Student: The target is a HutD family protein from Saprolegniaceae.

Target sequence: MPEWQHAAFDDIEPTPWKNGGGETRQLVAWPSPDEWRVRVSIADVTQDGPFSAFDGIRRWFTVLSGDGVRLFDDVDIRVGDKLFEFDGGLAPPCVLLGSAVRDFNVMFREDDKAGRMQVTNAQATNSLYAIGARFVGLYSVDGGSMVVNGMESIKVAPMSLVWAEDASVELTFVANGHSAAYWLHLE

Starting minibinder: VFIDELTDEEFAEFKEKVVRAMRKKVDEANGSPRGEFEEFKKELDGSNPDEFAALFRKFPKEMLAKLP

The predicted pose of the binder on its target:
């Protein structure tokens, strides 16, 4: 059984942005904050403004609450929309479509020669097989139960990430509600 | 990987990856004799997705667990 880590939203202090337009909670920076290859964060955004550029980074983005955002002047992202995957080296303009938003971000360093990173919806009707995974995790808005290898049940808190490294597992997830949940899988 | 979304060829390739990972774990654990693993591998090679899921779940119990 891998050693599961739990990053609960309520246990993490936000870091305000320098411009005052938002704040970020980093759920994980794996393998380490100084040399991360996978970074997962939640941001609360109160003002329009461009995304920062991250050269060599693949990025997944969605909105968890609020009225949505417009990226690249023409891509609207609202609660319940599919994850938006884009080149993190781009710094798109970001305009709030109404109220302040809370968003979900996954970043992966693409110059990792061994890595293939996938971020997918977690549904009760399917199982994720992660074999020889360098990183595998689940983010859930509502929380729920993650079952490992059909045997061990792990409670997932709302707005929280559960993850492990160096794992070969079968995972299923039963959410407490109907809000989004995502598998994160780096081979 | 969601094995129900794989083509037959992709599923066969995935099962080979799983067999390699399982063999490595058996070697590391100084576990089951190779004959027992080869019988388990035969069942896994011939499995459909539902059978595969059941075999995958029982592997730790049958091939790695040695405690009384």
């Amino acid at each position: 059984m891998p050693e599961w880590q739990h990053a609960a939203f309520d246990d993490i202090e936000p870091t305000p942005w320098k411009n005052g337009g938002g704040e970020t909670r980093q759920l994980v920076a794996w393998p380490s904050p100084d040399e991360w290859r996978v970074r997962v964060s939640i941001a609360d955004v109160t003002q329009d403004g461009p995304f920062s550029a991250f050269d060599g980074i693949r990025r997944w983005f969605t909105v968890l609450s609020g009225d949505g955002v417009r990226l690249f002047d023409d891509v609207d992202i609202r609660v319940g929309d599919k994850l938006f995957e884009f080149d993190g080296g781009l710094a798109p303009p970001c305009v709030l479509l109404g109220s302040a938003v809370r968003d979900f971000n996954v970043m992966f360093r693409e110059d990792d020669k061994a890595g293939r990173m996938q971020v997918t919806n977690a549904q009760a009707t399917n199982s994720l097989y992660a074999i020889g995974a360098r990183f595998v995790g689940l983010y859930s808005v509502d929380g729920g139960s993650m079952v490992v290898n059909g045997m061990e049940s792990i409670k997932v808190a709302p707005m929280s990430l559960v993850w492990a490294e160096d794992a070969s597992v079968e995972l299923t997830f039963v959410a407490n509600g109907h809000s989004a949940a995502y598998w994160l899988h780096l081979e | 990987v969601f094995i129900d979304e794989l083509t037959d060829e992709e599923f066969a390739e995935f099962k080979e990856k799983v067999v390699r990972a399982m063999r490595k774990k058996v070697d590391e654990a100084n576990g089951s004799p190779r004959g027992e693993f080869e019988e388990f591998k035969k069942e896994l090679d011939g499995s459909n997705p539902d059978e595969f899921a059941a075999l995958f779940r029982k592997f730790p119990k049958e091939m790695l667990a040695k405690l009384p």

All structures and binding effects here are computed estimates, untested by experiment.

One mutant changes binder phenylalanine 2 to tyrosine and phenylalanine 56 to isoleucine. Phe2, in the opening loop, rests against target Thr120, Asn126, Ser127, Leu128 and Trp183. Phe56, in helix 3, meets target Tyr129, Ile131, Val169 and Glu170. Does binding drop?

Tutor: Yes, it is predicted to drop sharply, and no reliable bound arrangement emerges. The added hydroxyl may crowd its site, or isoleucine may cover too little surface.

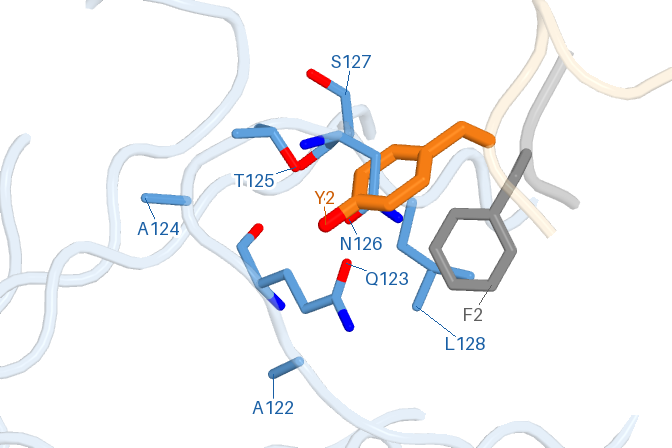
Phenylalanine 2 to tyrosine overlaid on the parent's pose near target Asn126, Ser127 and Leu128, with the old side chain gray, the new one orange and the target blue. These views use one predicted model apiece and draw its polar contacts as dashes; the text follows the consensus of the predictions, so the two can differ.

Student: Now binder valine 1 to phenylalanine and phenylalanine 56 to tryptophan. Val1 makes a backbone hydrogen bond with target Tyr129, which Phe56 also touches. True or false: this outperforms the parent.

Tutor: False, it is expected to underperform badly, with no dependable placement. A backbone bond needs no particular side chain, so tryptophan's bulk is a plausible culprit, though neither replacement is isolated.

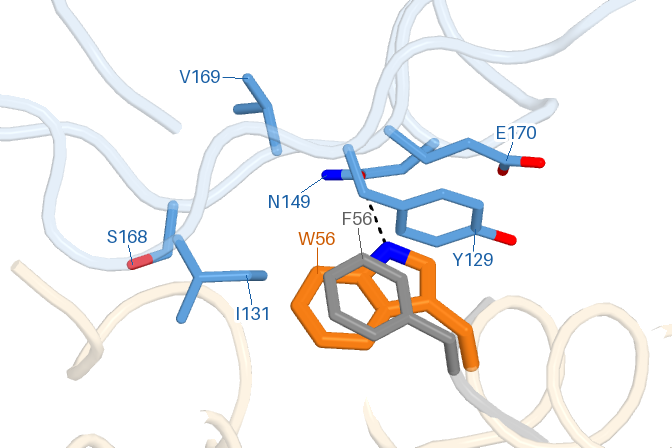
Phenylalanine 56 to tryptophan beside target Tyr129, Ile131 and Val169.

Student: Take binder valine 18 to alanine and phenylalanine 52 to tyrosine. Val18, in helix 1, contacts target Ile131; Phe52, in helix 3, contacts target Tyr129. Is this the better binder?

Tutor: No, predicted much worse, and its docking is uncertain. Alanine may leave a gap beside Ile131, while tyrosine may bury a hydroxyl without a partner.

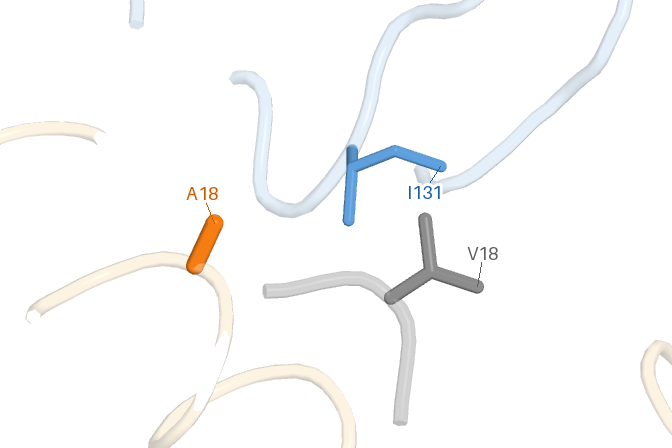
Valine 18 to alanine overlaid on the parent's pose near target Ile131.

Student: Binder phenylalanine 52 to leucine and phenylalanine 56 to asparagine replace two rings touching target Tyr129. Is that worth synthesizing for tighter binding?

Tutor: No, predicted binding is far weaker, with no convincing complex. Both side chains shrink and one turns polar, probably eroding the hydrophobic cover over Tyr129.

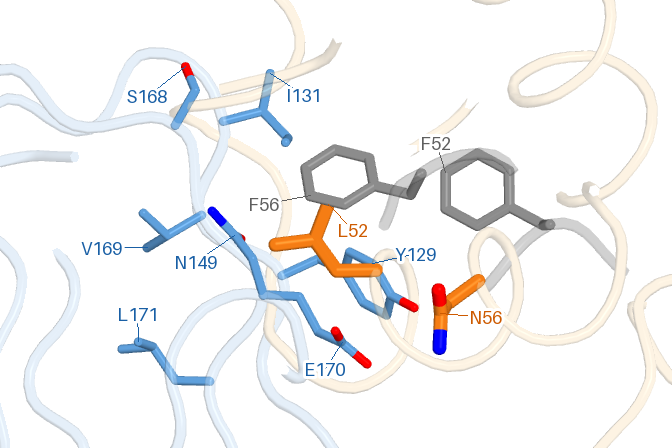
Phenylalanine 52 to leucine and phenylalanine 56 to asparagine overlaid on the parent's pose near target Tyr129 and Ile131.

Student: Consider binder phenylalanine 14 to tryptophan and alanine 53 to serine. Phe14, in helix 1, lies against target Tyr129 and Ile131; Ala53, in helix 3, only grazes Tyr129. Does binding fall?

Tutor: Yes, steeply in the prediction, which finds no trustworthy fit. Tryptophan may be too broad here, and serine is less favorable than alanine in a helix.

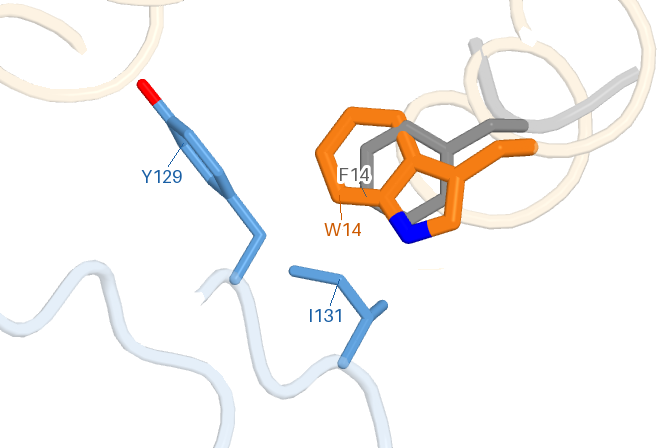
Phenylalanine 14 to tryptophan overlaid on the parent's pose near target Tyr129 and Ile131.

Student: Next, binder phenylalanine 2 to valine and phenylalanine 14 to leucine. The old rings reach target Trp183 and Ile131, respectively. True or false: this beats the parent.

Tutor: False, it is predicted to trail far behind, without a settled binding mode. Both replacements stay hydrophobic, suggesting that size and shape matter at one or both sites.

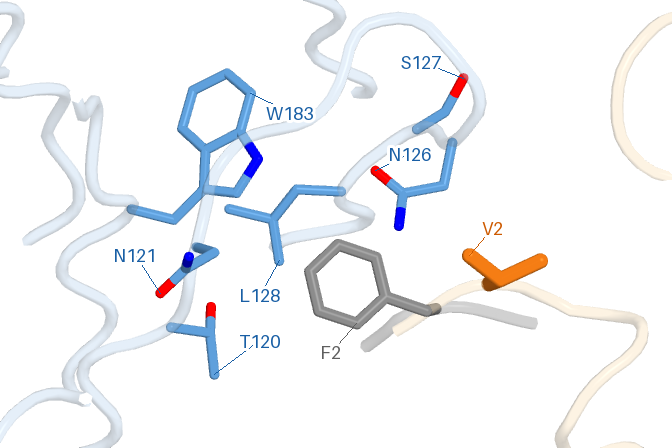
Phenylalanine 2 to valine overlaid on the parent's pose near target Thr120, Leu128 and Trp183.

Student: What about binder phenylalanine 14 to methionine and phenylalanine 56 to leucine? Both rings contact target Tyr129 and Ile131. Is this predicted to bind better?

Tutor: No, predicted far worse, and the contacts cannot be read reliably. Flexible methionine and branched leucine may be poor substitutes for flat, rigid rings.

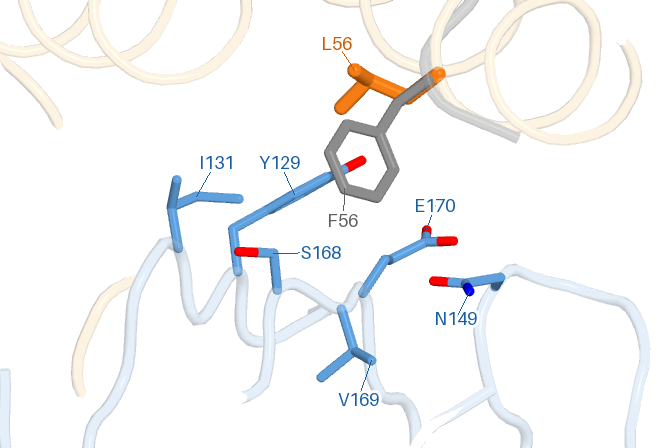
Phenylalanine 56 to leucine overlaid on the parent's pose near target Tyr129, Ile131 and Val169.

Student: Try binder aspartate 27 to glutamate, in helix 1, and proline 60 to glutamine, in helix 3. Neither old residue consistently touches the target. Worth making?

Tutor: Yes, likely worth it: predicted binding improves, and this becomes the parent. Gln60 lies against target Asn149 and hydrogen-bonds to the backbone of target Ser168, while Glu27 makes no lasting contact. Glutamine's reach and amide plausibly help, as might removing a helix-disrupting proline, but Glu27 could contribute too.

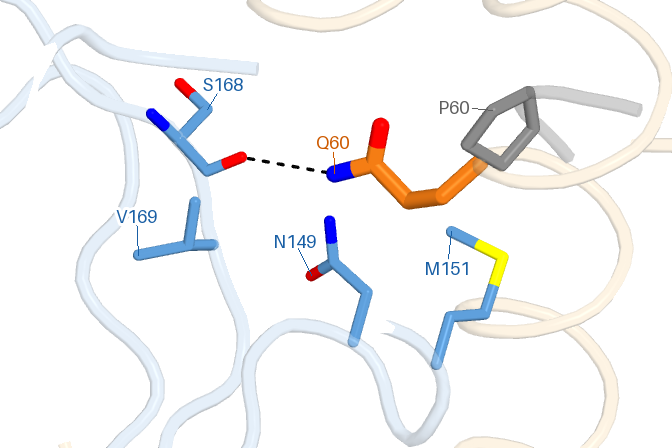
Proline 60 to glutamine beside target Asn149 and Ser168.

Student: On that parent, take binder alanine 21 to glutamine and phenylalanine 52 to tyrosine. Ala21, in helix 1, brushes target Ile131 and Ser168; Phe52 meets Tyr129. Does binding drop?

Tutor: Yes, the predicted loss is large, with no credible docking. Glutamine may lack room, although Tyr52 also appeared in an earlier weak mutant.

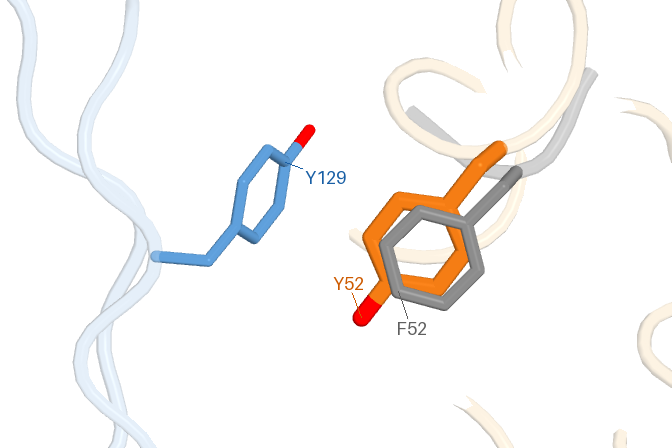
Phenylalanine 52 to tyrosine overlaid on the parent's pose near target Tyr129.

Student: Now binder phenylalanine 2 to tryptophan and arginine 57 to glutamine. Phe2 contacts target Leu128 and Trp183. Arg57, in helix 3, lies along target Asn149 and Gly150 and forms a salt bridge with Glu170. True or false: this outperforms the parent.

Tutor: False, it is expected to do much worse, and its position is unresolved. Neutral glutamine cannot form that salt bridge, and tryptophan may overfill its site.

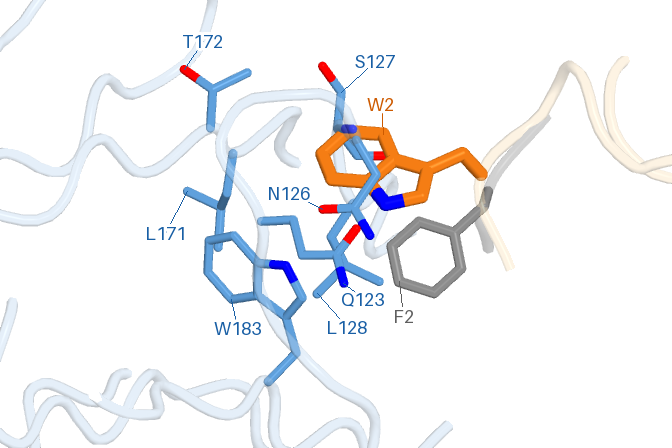
Phenylalanine 2 to tryptophan overlaid on the parent's pose near target Leu128 and Trp183.

Student: Take binder phenylalanine 56 to leucine and glutamine 60 to glycine. Phe56 touches target Val169, and Gln60 bonds to neighboring Ser168. Is this the better binder?

Tutor: No, predicted substantially worse, with no clear way of docking. Glycine has no side chain for that bond and may loosen the helix, while leucine may underfill the ring's space.

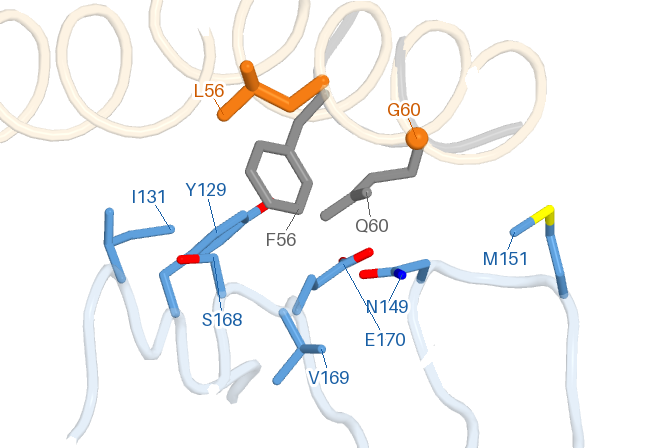
Phenylalanine 56 to leucine and glutamine 60 to glycine overlaid on the parent's pose near target Tyr129, Ser168 and Val169.

Student: Consider binder glutamate 43 to lysine, in helix 2, and leucine 64 to alanine, in helix 3. Neither old residue keeps contact with the target. Worth synthesizing?

Tutor: Yes, likely so: it is predicted to bind better and becomes the parent. Neither new residue consistently touches the target, so contacts do not explain the gain. An effect on the binder's fold or overall charge is conceivable.

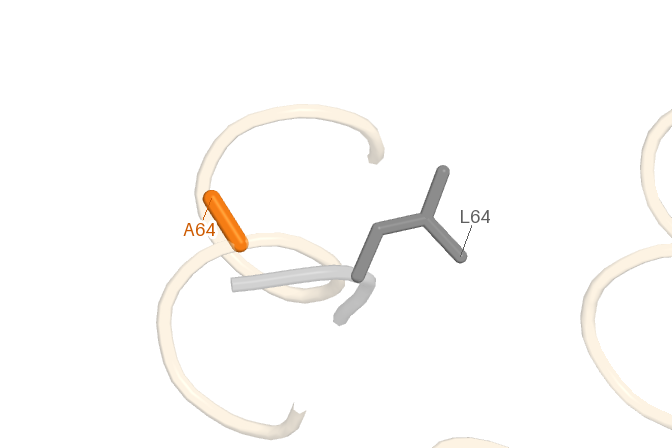
Leucine 64 to alanine, with no target residue close enough to draw.

Student: From there, binder phenylalanine 56 to leucine and arginine 57 to lysine. Both old residues contact target Glu170. Does binding weaken?

Tutor: Yes, greatly in the prediction, and no dependable complex appears. Lysine keeps the charge but lacks arginine's broad hydrogen-bonding tip. Still, every mutant with Leu56 has fared poorly, so lysine may not be responsible.

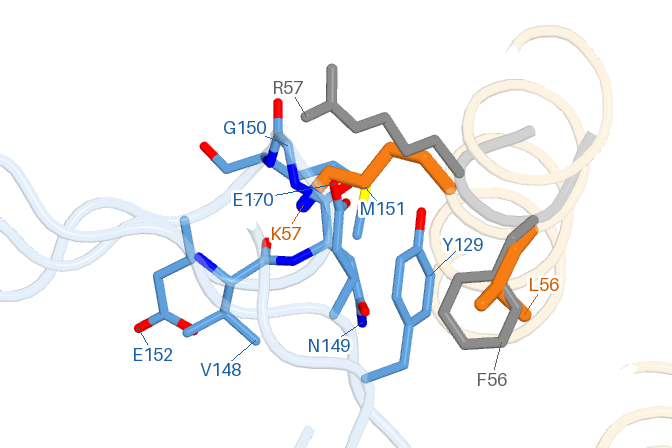
Phenylalanine 56 to leucine and arginine 57 to lysine overlaid on the parent's pose near target Tyr129, Asn149 and Glu170.

Student: Next, binder phenylalanine 52 to tyrosine and glutamine 60 to leucine. The old residues contact target Tyr129 and Asn149, respectively. True or false: this beats the parent.

Tutor: False, it is predicted to lag badly, with uncertain placement. Leucine's side chain cannot hydrogen-bond to target Ser168, and Tyr52 again accompanies a loss with a different partner, making its hydroxyl suspect.

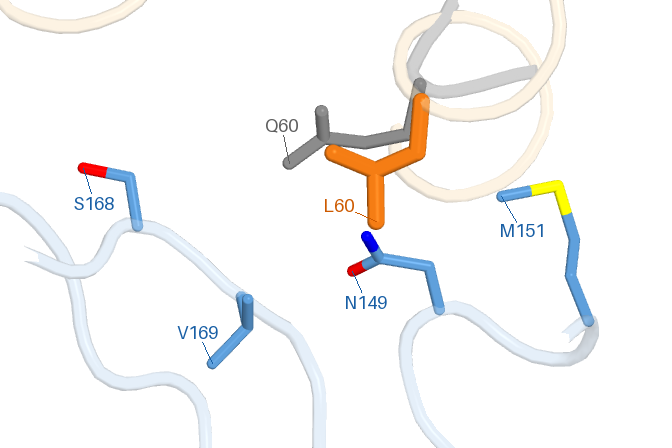
Glutamine 60 to leucine overlaid on the parent's pose near target Asn149 and Ser168.

Student: What about binder valine 1 to arginine and phenylalanine 2 to isoleucine? Val1 bonds to target Tyr129's backbone, and Phe2 spans the site around Leu128 and Trp183. Is this better?

Tutor: No, predicted much worse. Arg1 loses the backbone bond and just skims target Ser127; Ile2 only brushes target Thr125, Ser127 and Tyr129. This suggests the ring helps seat the whole tip, though arginine could also dislodge it.

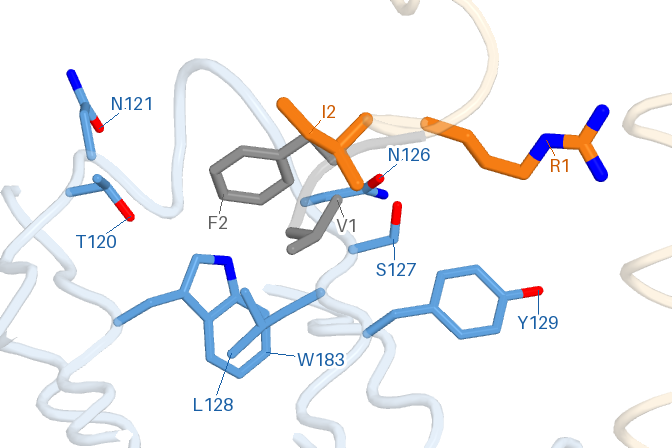
Valine 1 to arginine and phenylalanine 2 to isoleucine near target Ser127, Tyr129 and Trp183.

Student: Try binder phenylalanine 14 to leucine and phenylalanine 52 to histidine. Both rings press against target Tyr129. Worth making?

Tutor: No, it is expected to bind far more weakly, and its orientation is unclear. Histidine is aromatic but smaller and more polar, so it and leucine may shield Tyr129 poorly.

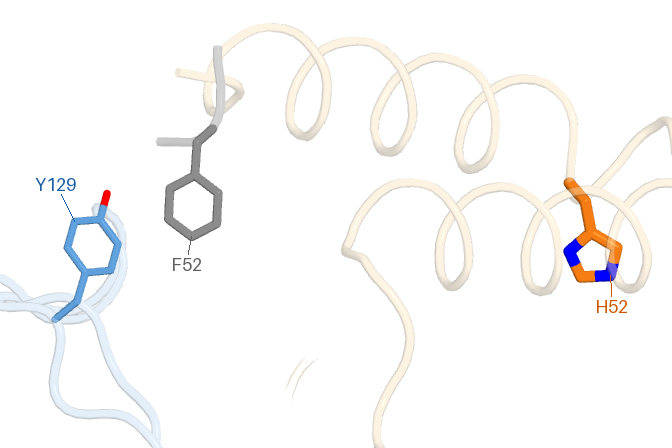
Phenylalanine 52 to histidine overlaid on the parent's pose near target Tyr129.

Student: Take binder alanine 53 to leucine and arginine 57 to tyrosine. Ala53 lightly touches target Tyr129, and Arg57 pairs with target Glu170. Does binding drop?

Tutor: Yes, a severe drop is predicted, with no reliable arrangement. Tyrosine gives up the charge pairing, and leucine may crowd Tyr129.

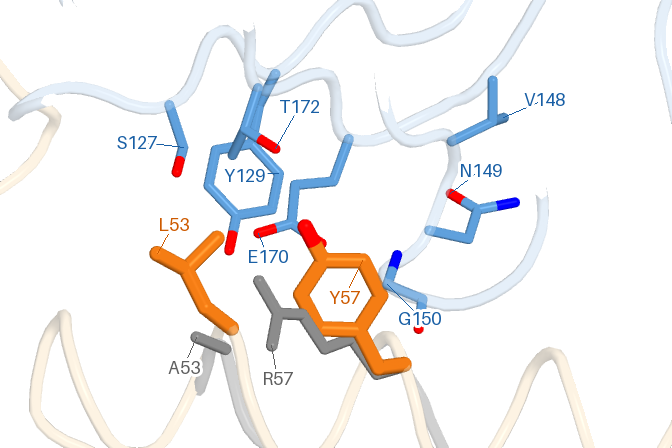
Alanine 53 to leucine and arginine 57 to tyrosine overlaid on the parent's pose near target Tyr129 and Glu170.

Student: Now binder valine 18 to phenylalanine and arginine 57 to methionine. Val18 contacts target Ile131; Arg57 meets target Asn149, Gly150 and Glu170. True or false: this outperforms the parent.

Tutor: False, it is predicted to underperform by a wide margin. Met57 still touches Asn149 and Glu170 but loses the salt bridge and the Gly150 contact. Phe18 reaches Ile131, while binder Phe56 no longer does. The larger ring may displace Phe56, compounding the lost charge.

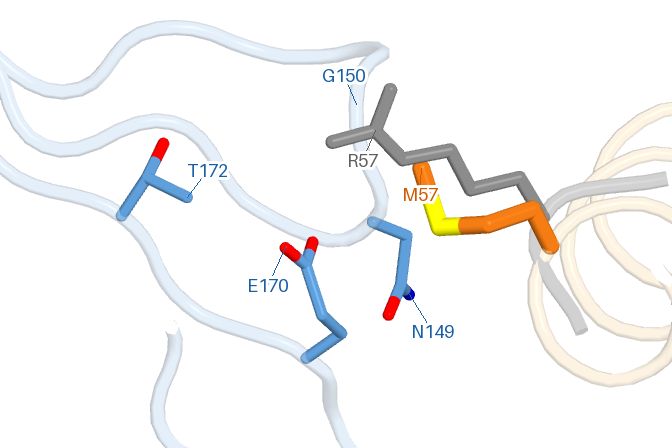
Arginine 57 to methionine beside target Asn149, Gly150 and Glu170.

Student: Which design is best overall?

Tutor: The parent carrying aspartate 27 to glutamate, proline 60 to glutamine, glutamate 43 to lysine and leucine 64 to alanine. It is predicted to bind far better than the start, with a confidently modelled interface.

Final sequence: VFIDELTDEEFAEFKEKVVRAMRKKVEEANGSPRGEFEEFKKKLDGSNPDEFAALFRKFQKEMAAKLP

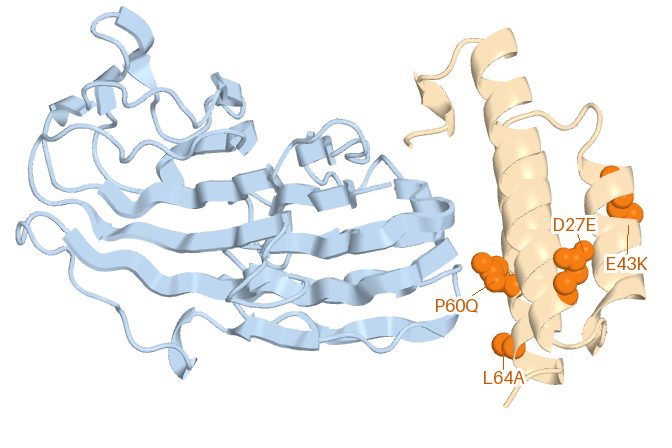
The final complex, with the target pale blue, the binder pale orange and side chains differing from the start as orange spheres.

Student: What does this target want from a binder?

Tutor: The predictions favor hydrophobic cover over target Tyr129 and Ile131, from binder Phe14, Phe52 and Phe56, supported by Ile3 and compact Val18. At the binder's tip, they favor Phe2 against target Leu128 and Trp183, with Val1's backbone bonded to Tyr129.

Around that core, they favor long polar side chains: binder Arg57 paired with target Glu170, and Gln60 bonded to the backbone of target Ser168. Binder Lys17 also forms a salt bridge with target Glu187, and Lys61 rests on target Met151, though neither is varied.

Replacements always come in pairs, so individual effects remain inferences. With that caution, the predictions favor keeping the original contacts and exploring positions outside them. They argue against shrinking, enlarging or adding polarity to the four interface phenylalanines, crowding positions 18, 21 and 53, or giving up Arg57 and Gln60.